The target was a flavin reductase like domain-containing protein.

Target sequence: MDTKQFRNALGSFATGVTIITTRDEQGGAIGVTANSFNSLSLDPPLVLWSIGVKAFSYPAFAKAKHFAVHVLAADQQALSDRFARPSTEKFDGVAFEHGLGEVPLFPGCAAVFECSTERCVEGGDHVIMIGRVERFTVNETALPLMFYRGRYVIPEAGGIFSPPAKV

Starting minibinder sequence: SDAEELLRIIDELMEKYKNEKDLLLMLKSMKEEILDMVKEGSESNEEEIRNNREKLQKIVEEGSENLLEKVEEFLDEFFRQFIEQ

Co-folded model of the target and the binder:
């Protein structure tokens, strides 16, 4: 299997973009950008996302009792890139508040789901993180940041679909 | 090869920016990804390596006074692809 071709094929499915946060065992702030978030259940209220076992943040998420899913708004591309890249200083100069379990909460997102870890399920080189949603907020005026074929995309106001301009 | 040239450019940038902690980490991480692509050896990986070599070489050869910013933008674009795990 050509890993690049497979990743490109997966990119044909447009998604939102999330940053997921937690605390490590020493109380350090942990966060990572991911596009694997999805709904799972309404009763009980469950969501899921997946994280690679080789990710720097995986050990913290593997032991986390709480995590927060931030559905990013269209104007949060820089924050998305910041938490997607390798760094030991991701939280330096970043404003955040504290949620359940002291988990960092970013302002200005389209939605935030504060979760307790319900279960983890092995899936090859990733682990599915299932969260029980304890509380959530929604910013009804925010447009979501989207991800499609390796690129950030934002919706047009009014919901009009516009094909890409030819170059 | 495109891989050898790309790795050489990355090594030169790592030396040039040895005092930039996060940039060094990004360059080291990109280097590891390029080496993994070489080990897999697919046609898609060869094309990606060539494209990244061409982009990065152009940035370095143009040598603007904003070289650091252009390298950072290149690396952000490179790591953005891995949001799609």

All structures and binding effects described here were predicted by computation, not measured in a laboratory.

## Mutant 1

The binder's C-terminal region changed F to E at position 82, I to T at 83 and E to F at 84, alongside K to S at 21 in helix 2. F82 had rested on target R7, I83 had packed among T33, N35, A84, F147 and Y152, and E84 had hydrogen-bonded to N35. The mutant ranked far worse than the start. F84 took over much of I83's pocket while T83 kept only A84, suggesting an unfavorable rearrangement.

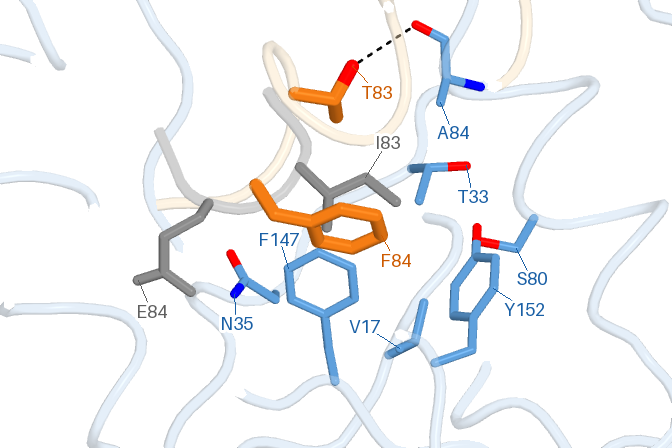
E to F at 84 and I to T at 83 near target T33, N35, F147 and Y152, with old side chains gray, new ones orange and target residues blue. Throughout, dashed lines are the polar contacts of just the one model drawn; a bond that most other predictions lack is treated as absent in the text.

## Mutant 2

The mutations were D to Y at position 22 in helix 2 and R to Y at 80 in helix 4. D22 had hydrogen-bonded to target S87, and R80 had formed a salt bridge with D81. The predicted effect was strongly negative. No reliable pose emerged, though losing the charge pair may have contributed.

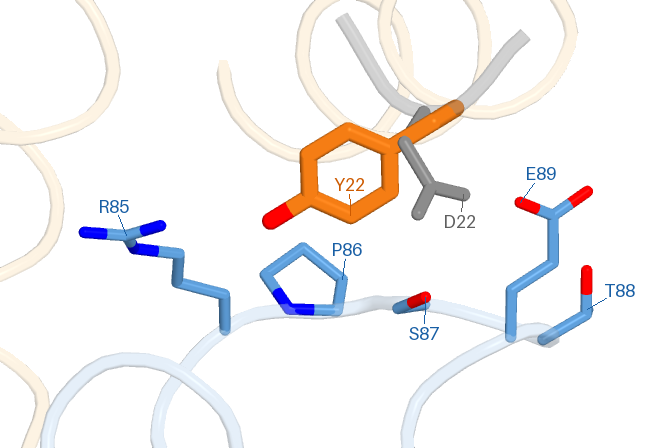
D to Y at 22 beside target R85 through E89.

## Mutant 3

This mutant combined L to E at position 25 in helix 2 with R to Y at 80, E to M at 84 and Q to Y at 85. L25 had packed on target P86 and S87, while the other three had bonded to D81, N35 and H126, respectively. It was predicted to bind far worse. Its placement was too uncertain to trace a cause.

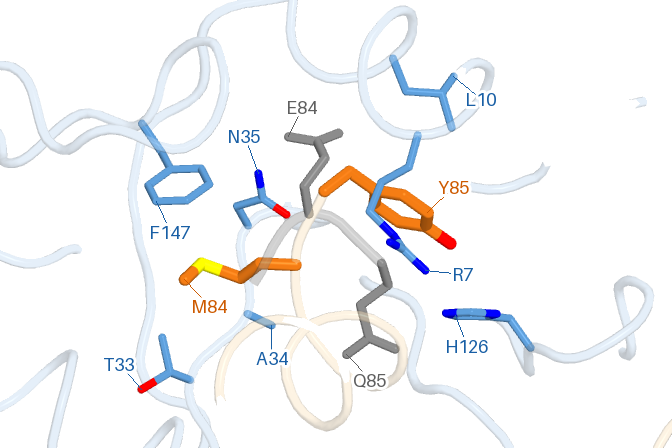
E to M at 84 and Q to Y at 85 near target R7, N35 and H126.

## Mutant 4

Helix 2 changed S to V at position 29, and helix 3 N to Y at 45. S29 had lain against target P86, while N45 had only grazed K4. The mutant ranked better and became the running best. V29 offered the proline a nonpolar partner, and Y45 packed on target T3 and K4; either could explain the gain.

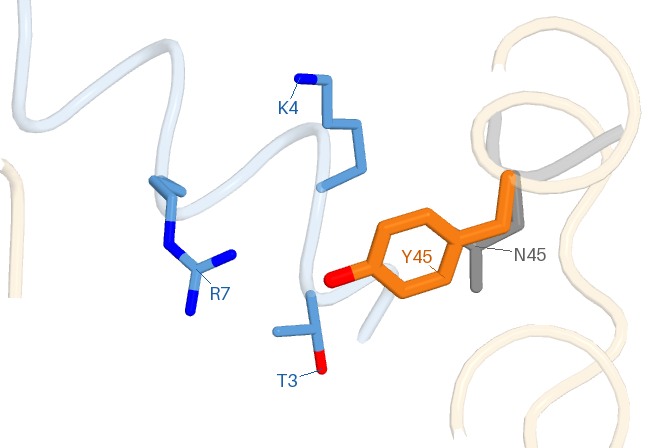
N to Y at 45 beside target T3, K4 and R7.

## Mutant 5

Next came L to K at position 25, I to N at 83 and Q to E at 85. The old residues had touched target P86 and S87, the F147/Y152 pocket, and H126, respectively. The predicted effect was strongly negative. All three replacements made only glancing contact, and binder D22 lost its hydrogen bonds to target T88. Polar side chains probably suited the two hydrophobic sites poorly.

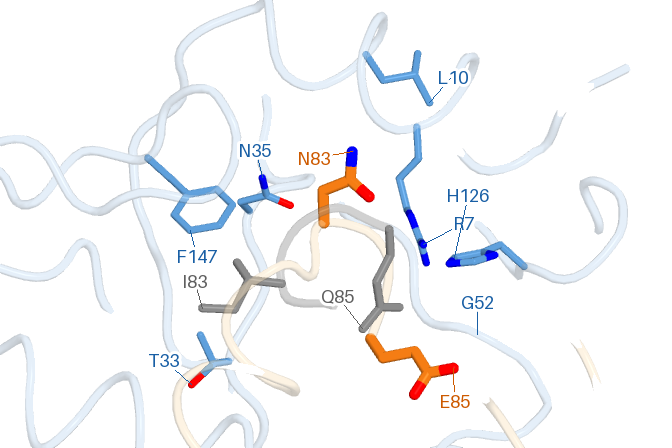
I to N at 83 and Q to E at 85 near target T33, N35, H126 and F147.

## Mutant 6

The mutations were R to E at position 80 and E to Q at 84. R80 had paired with target D81 and packed on Y152, while E84 had touched R7, L10 and N35. The mutant ranked far worse. Q84 retained only R7, and E80 put a negative charge beside D81, likely turning attraction into repulsion.

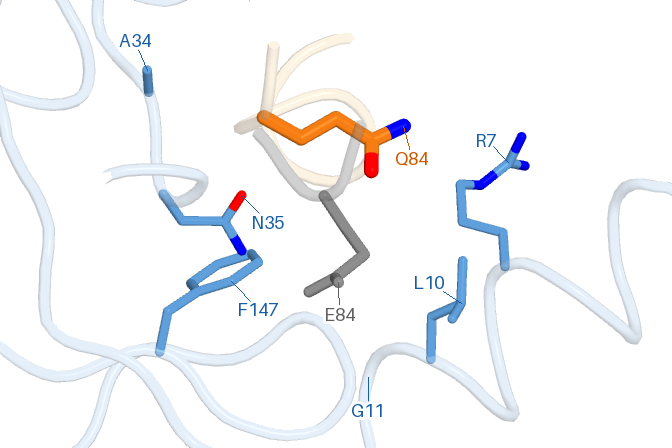
E to Q at 84 near target R7, L10 and N35.

## Mutant 7

This mutant carried R to N at position 80, F to E at 82 and E to T at 84, replacing partners of target D81, R7 and N35, respectively. It was predicted to bind far worse. There was no dependable pose to interpret, although the D81 salt bridge was again impossible.

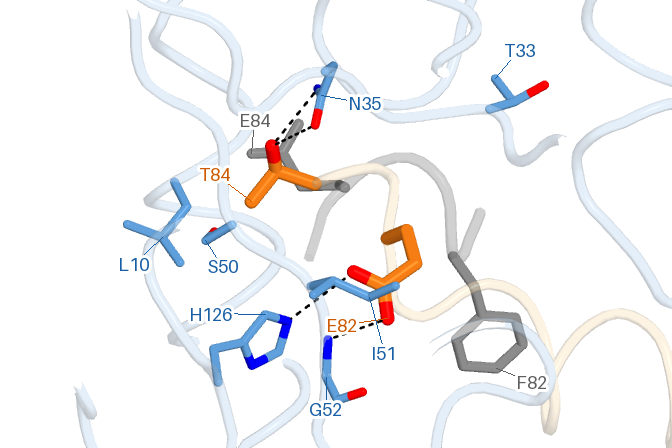
E to T at 84 and F to E at 82, with target T33, N35 and H126.

## Mutant 8

The changes were L to V at position 25, E to D at 43 in helix 3, and F to L at 79 and Q to F at 81 in helix 4. L25 and F79 had both packed on target P86, E43 had brushed D2, and Q81 had hydrogen-bonded to K4. The mutant ranked far worse, with no settled pose. Smaller side chains may have covered P86 less well.

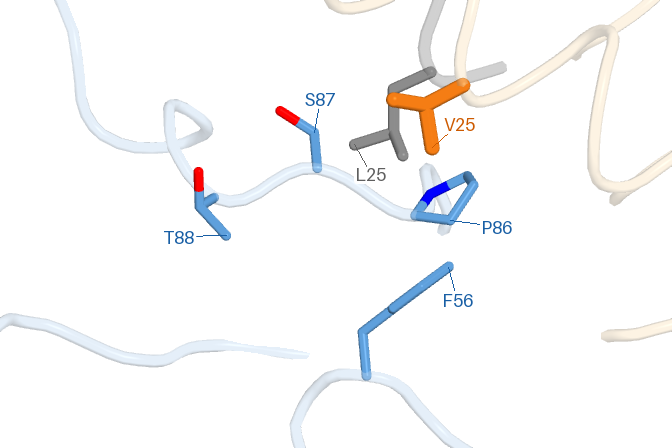
L to V at 25 near target F56, P86 and S87.

## Mutant 9

Helix 2 changed D to N at position 22, L to M at 25 and V to L at 29, together with E to S at 84. The helix residues had lined target P86 through E89, and E84 had bonded to N35. The predicted effect was strongly negative. N22 lost its bonds to T88 and S84 made little contact, but M25 and L29 still packed on P86, so the contacts did not clearly explain so large a drop.

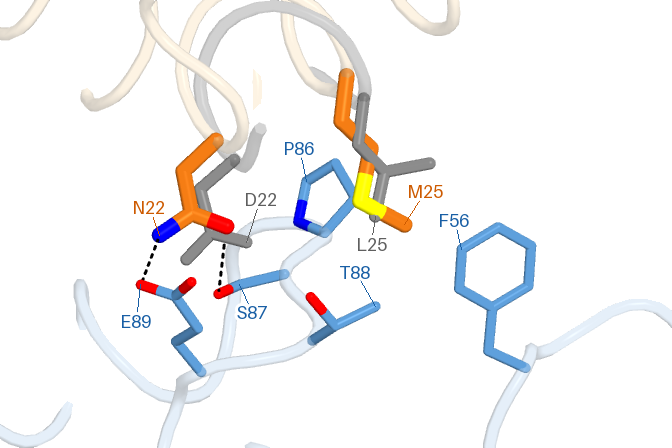
D to N at 22 and L to M at 25 near target F56 and P86 through E89.

## Mutant 10

The mutations were D to E at position 22, Y to Q at 45 and E to G at 84. D22 had bonded to target S87 and T88, Y45 had packed on T3 and K4, and E84 had touched R7, L10 and N35. The mutant ranked better and became the running best. E22 kept the same partners, while Q45 and G84 made little contact, leaving the gain unexplained. Glycine might have eased the tail's fit.

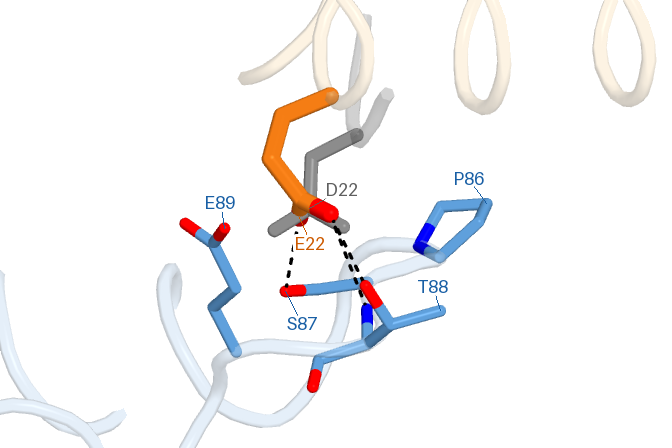
D to E at 22 beside target S87, T88 and E89.

## Mutant 11

This mutant had E to R at position 40 in helix 2 and E to I at 48 in helix 3. E40 had hydrogen-bonded to target T3's side chain and backbone, and E48 had formed a salt bridge with K4. It was predicted to bind far worse. R40 lost the backbone bond, and I48 touched K4 without pairing with its charge. Both losses plausibly loosened the hold on the target's N-terminus.

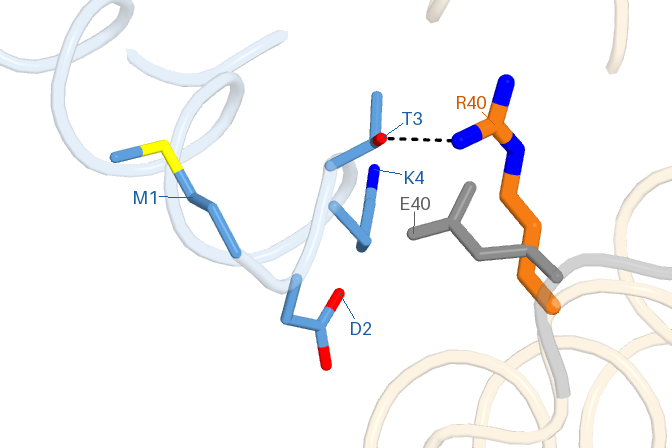
E to R at 40 beside target M1 through K4.

## Mutant 12

Helix 4 changed F to Y at position 79 and F to R at 82. F79 had packed on target R85 and P86, and F82 on R7. The mutant ranked about the same and was not kept. Y79 preserved the aromatic packing, and the positive charge of R82 near R7 appeared to be tolerated.

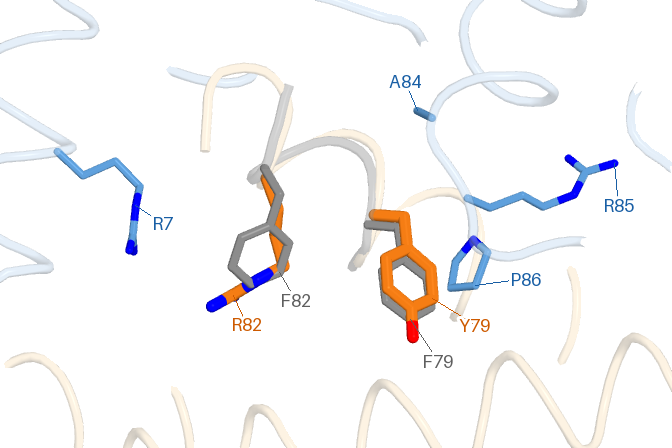
F to Y at 79 and F to R at 82 near target R7, R85 and P86.

## Mutant 13

The mutations were E to R at positions 22 and 48, F to Y at 79 and F to H at 82. E22 had bonded to target S87 and T88, E48 had paired with K4, and the phenylalanines had packed on R85, P86 and R7. The predicted effect was strongly negative. R22 traded its hydrogen bonds for a salt bridge with E89, R48 sat near the like-charged R7, and H82 made no lasting contact. The charge reversals were plausible causes.

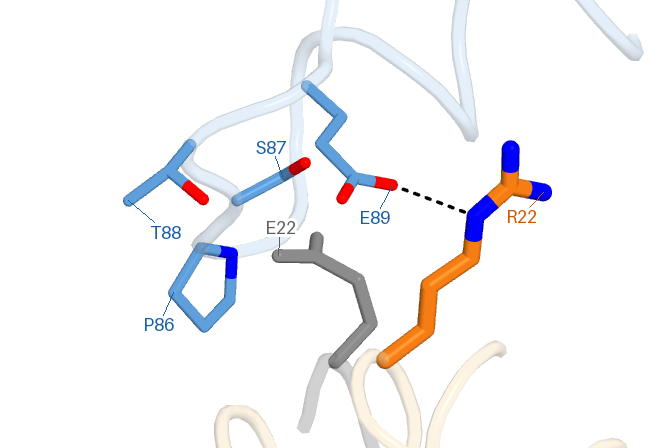
E to R at 22 beside target S87, T88 and E89.

## Mutant 14

Helix 2 changed L to S at position 25 and M to H at 26. L25 had covered target P86 and S87, and M26 had packed on R85. The mutant ranked worse. H26 gained a hydrogen bond to R85, but S25 hardly reached P86 and binder E22 lost its bonds to T88. The new bond apparently could not compensate.

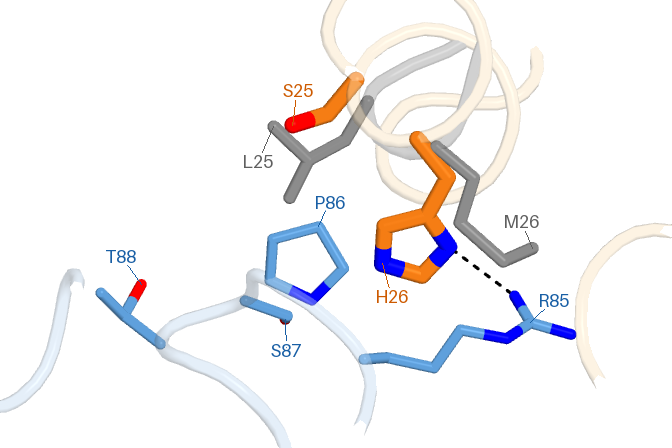
M to H at 26 and L to S at 25 beside target R85 through T88.

## Mutant 15

This mutant joined Q to Y at position 45 with three helix 4 mutations: V to I at 71, D to T at 76 and F to R at 82. Q45 had grazed target T3 and K4, V71 had no steady partner, D76 had paired with R85 close to D81, and F82 had rested on R7. It was predicted to bind better and became the running best. Y45 restored packing on T3 and K4, while T76 hydrogen-bonded to R85 without repelling D81; either may have helped. I71 stayed off the interface, and R82 lay near R7.

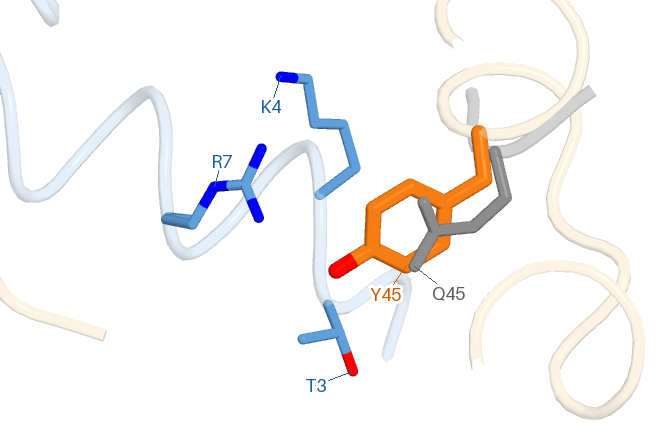
Q to Y at 45 beside target T3, K4 and R7.

## Mutant 16

The changes were V to L at position 29, E to S at 43, E to L at 48 and G to D at 84. V29 had packed on target F56 and P86, E48 had paired with K4 and R7, and E43 and G84 had made little contact. The mutant ranked worse. D84 gained a salt bridge with R7, perhaps too little to offset L29 losing F56 and L48 losing the charge pairs.

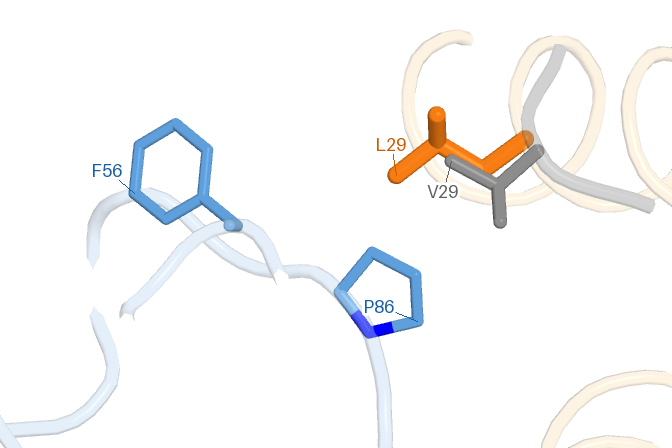
V to L at 29 beside target F56 and P86.

## Mutant 17

The mutations were S to G at position 1, E to K at 33 in helix 2 and F to Y at 79. Only F79 had steadily touched the target, at R85 and P86. The predicted effect was roughly neutral, and the running best stood. Y79 kept that packing, again suggesting that either aromatic ring would serve.

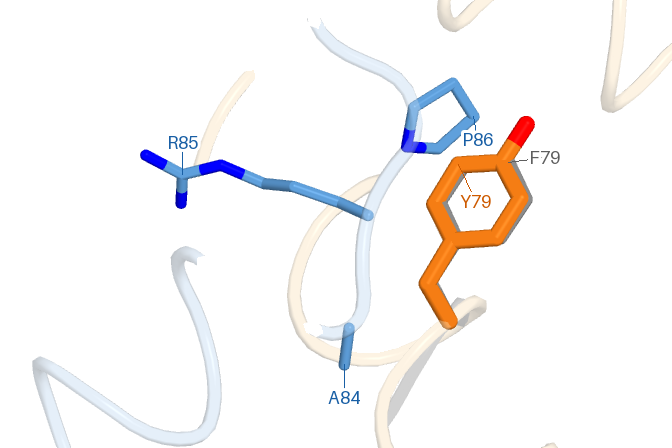
F to Y at 79 beside target A84, R85 and P86.

## Mutant 18

This mutant carried E to Q at position 40, S to A at 42 in the following loop, F to M at 79 and R to S at 80. The old residues had engaged target T3, D2, R85/P86 and D81/Y152, respectively. It ranked far worse. M79 kept its partners, but Q40 lost the T3 backbone bond, A42 lost D2, and S80 retained only a hydrogen bond to D81. The weakened polar contacts probably added up.

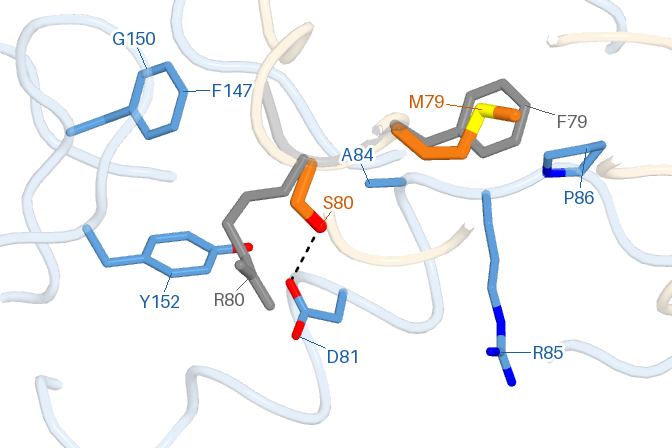
R to S at 80 and F to M at 79 near target D81, R85, P86 and Y152.

## What the predictions favored

The best design was mutant 15, which carried forward mutations from mutants 4 and 10 and ranked far better than the start.

Final sequence: SDAEELLRIIDELMEKYKNEKELLLMLKVMKEEILDMVKEGSESYEEEIRNNREKLQKIVEEGSENLLEKIEEFLTEFFRQRIGQ

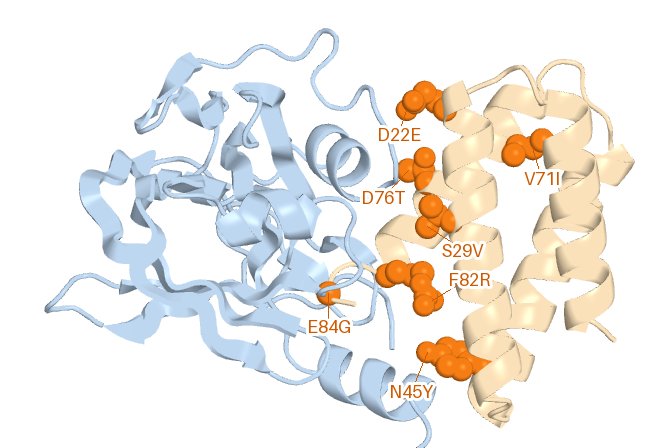
The final complex, with the target pale blue, the binder pale orange and side chains that differ from the start as orange spheres.

Because mutations always came in groups, each preference was an inference. The predictions favored nonpolar cover for target F56, R85 and P86, supplied by binder L25, M26, V29 and F or Y at 79. They also favored I83 in the pocket by target F147 and Y152, and R80 paired with target D81. Every mutant that replaced L25, R80 or I83 ranked worse.

Acidic side chains suited binder position 22, for hydrogen bonds to target S87 and T88, position 40, for T3, and position 48, for K4 and R7. Binder S42 and S44 bonded to target D2. Y45, a neutral T76 and a small G84 each appeared in improved designs. The predictions argued against polar residues at 25 or 83, losing the positive charge at 80, and losing the negative charge at 22, 40 or 48.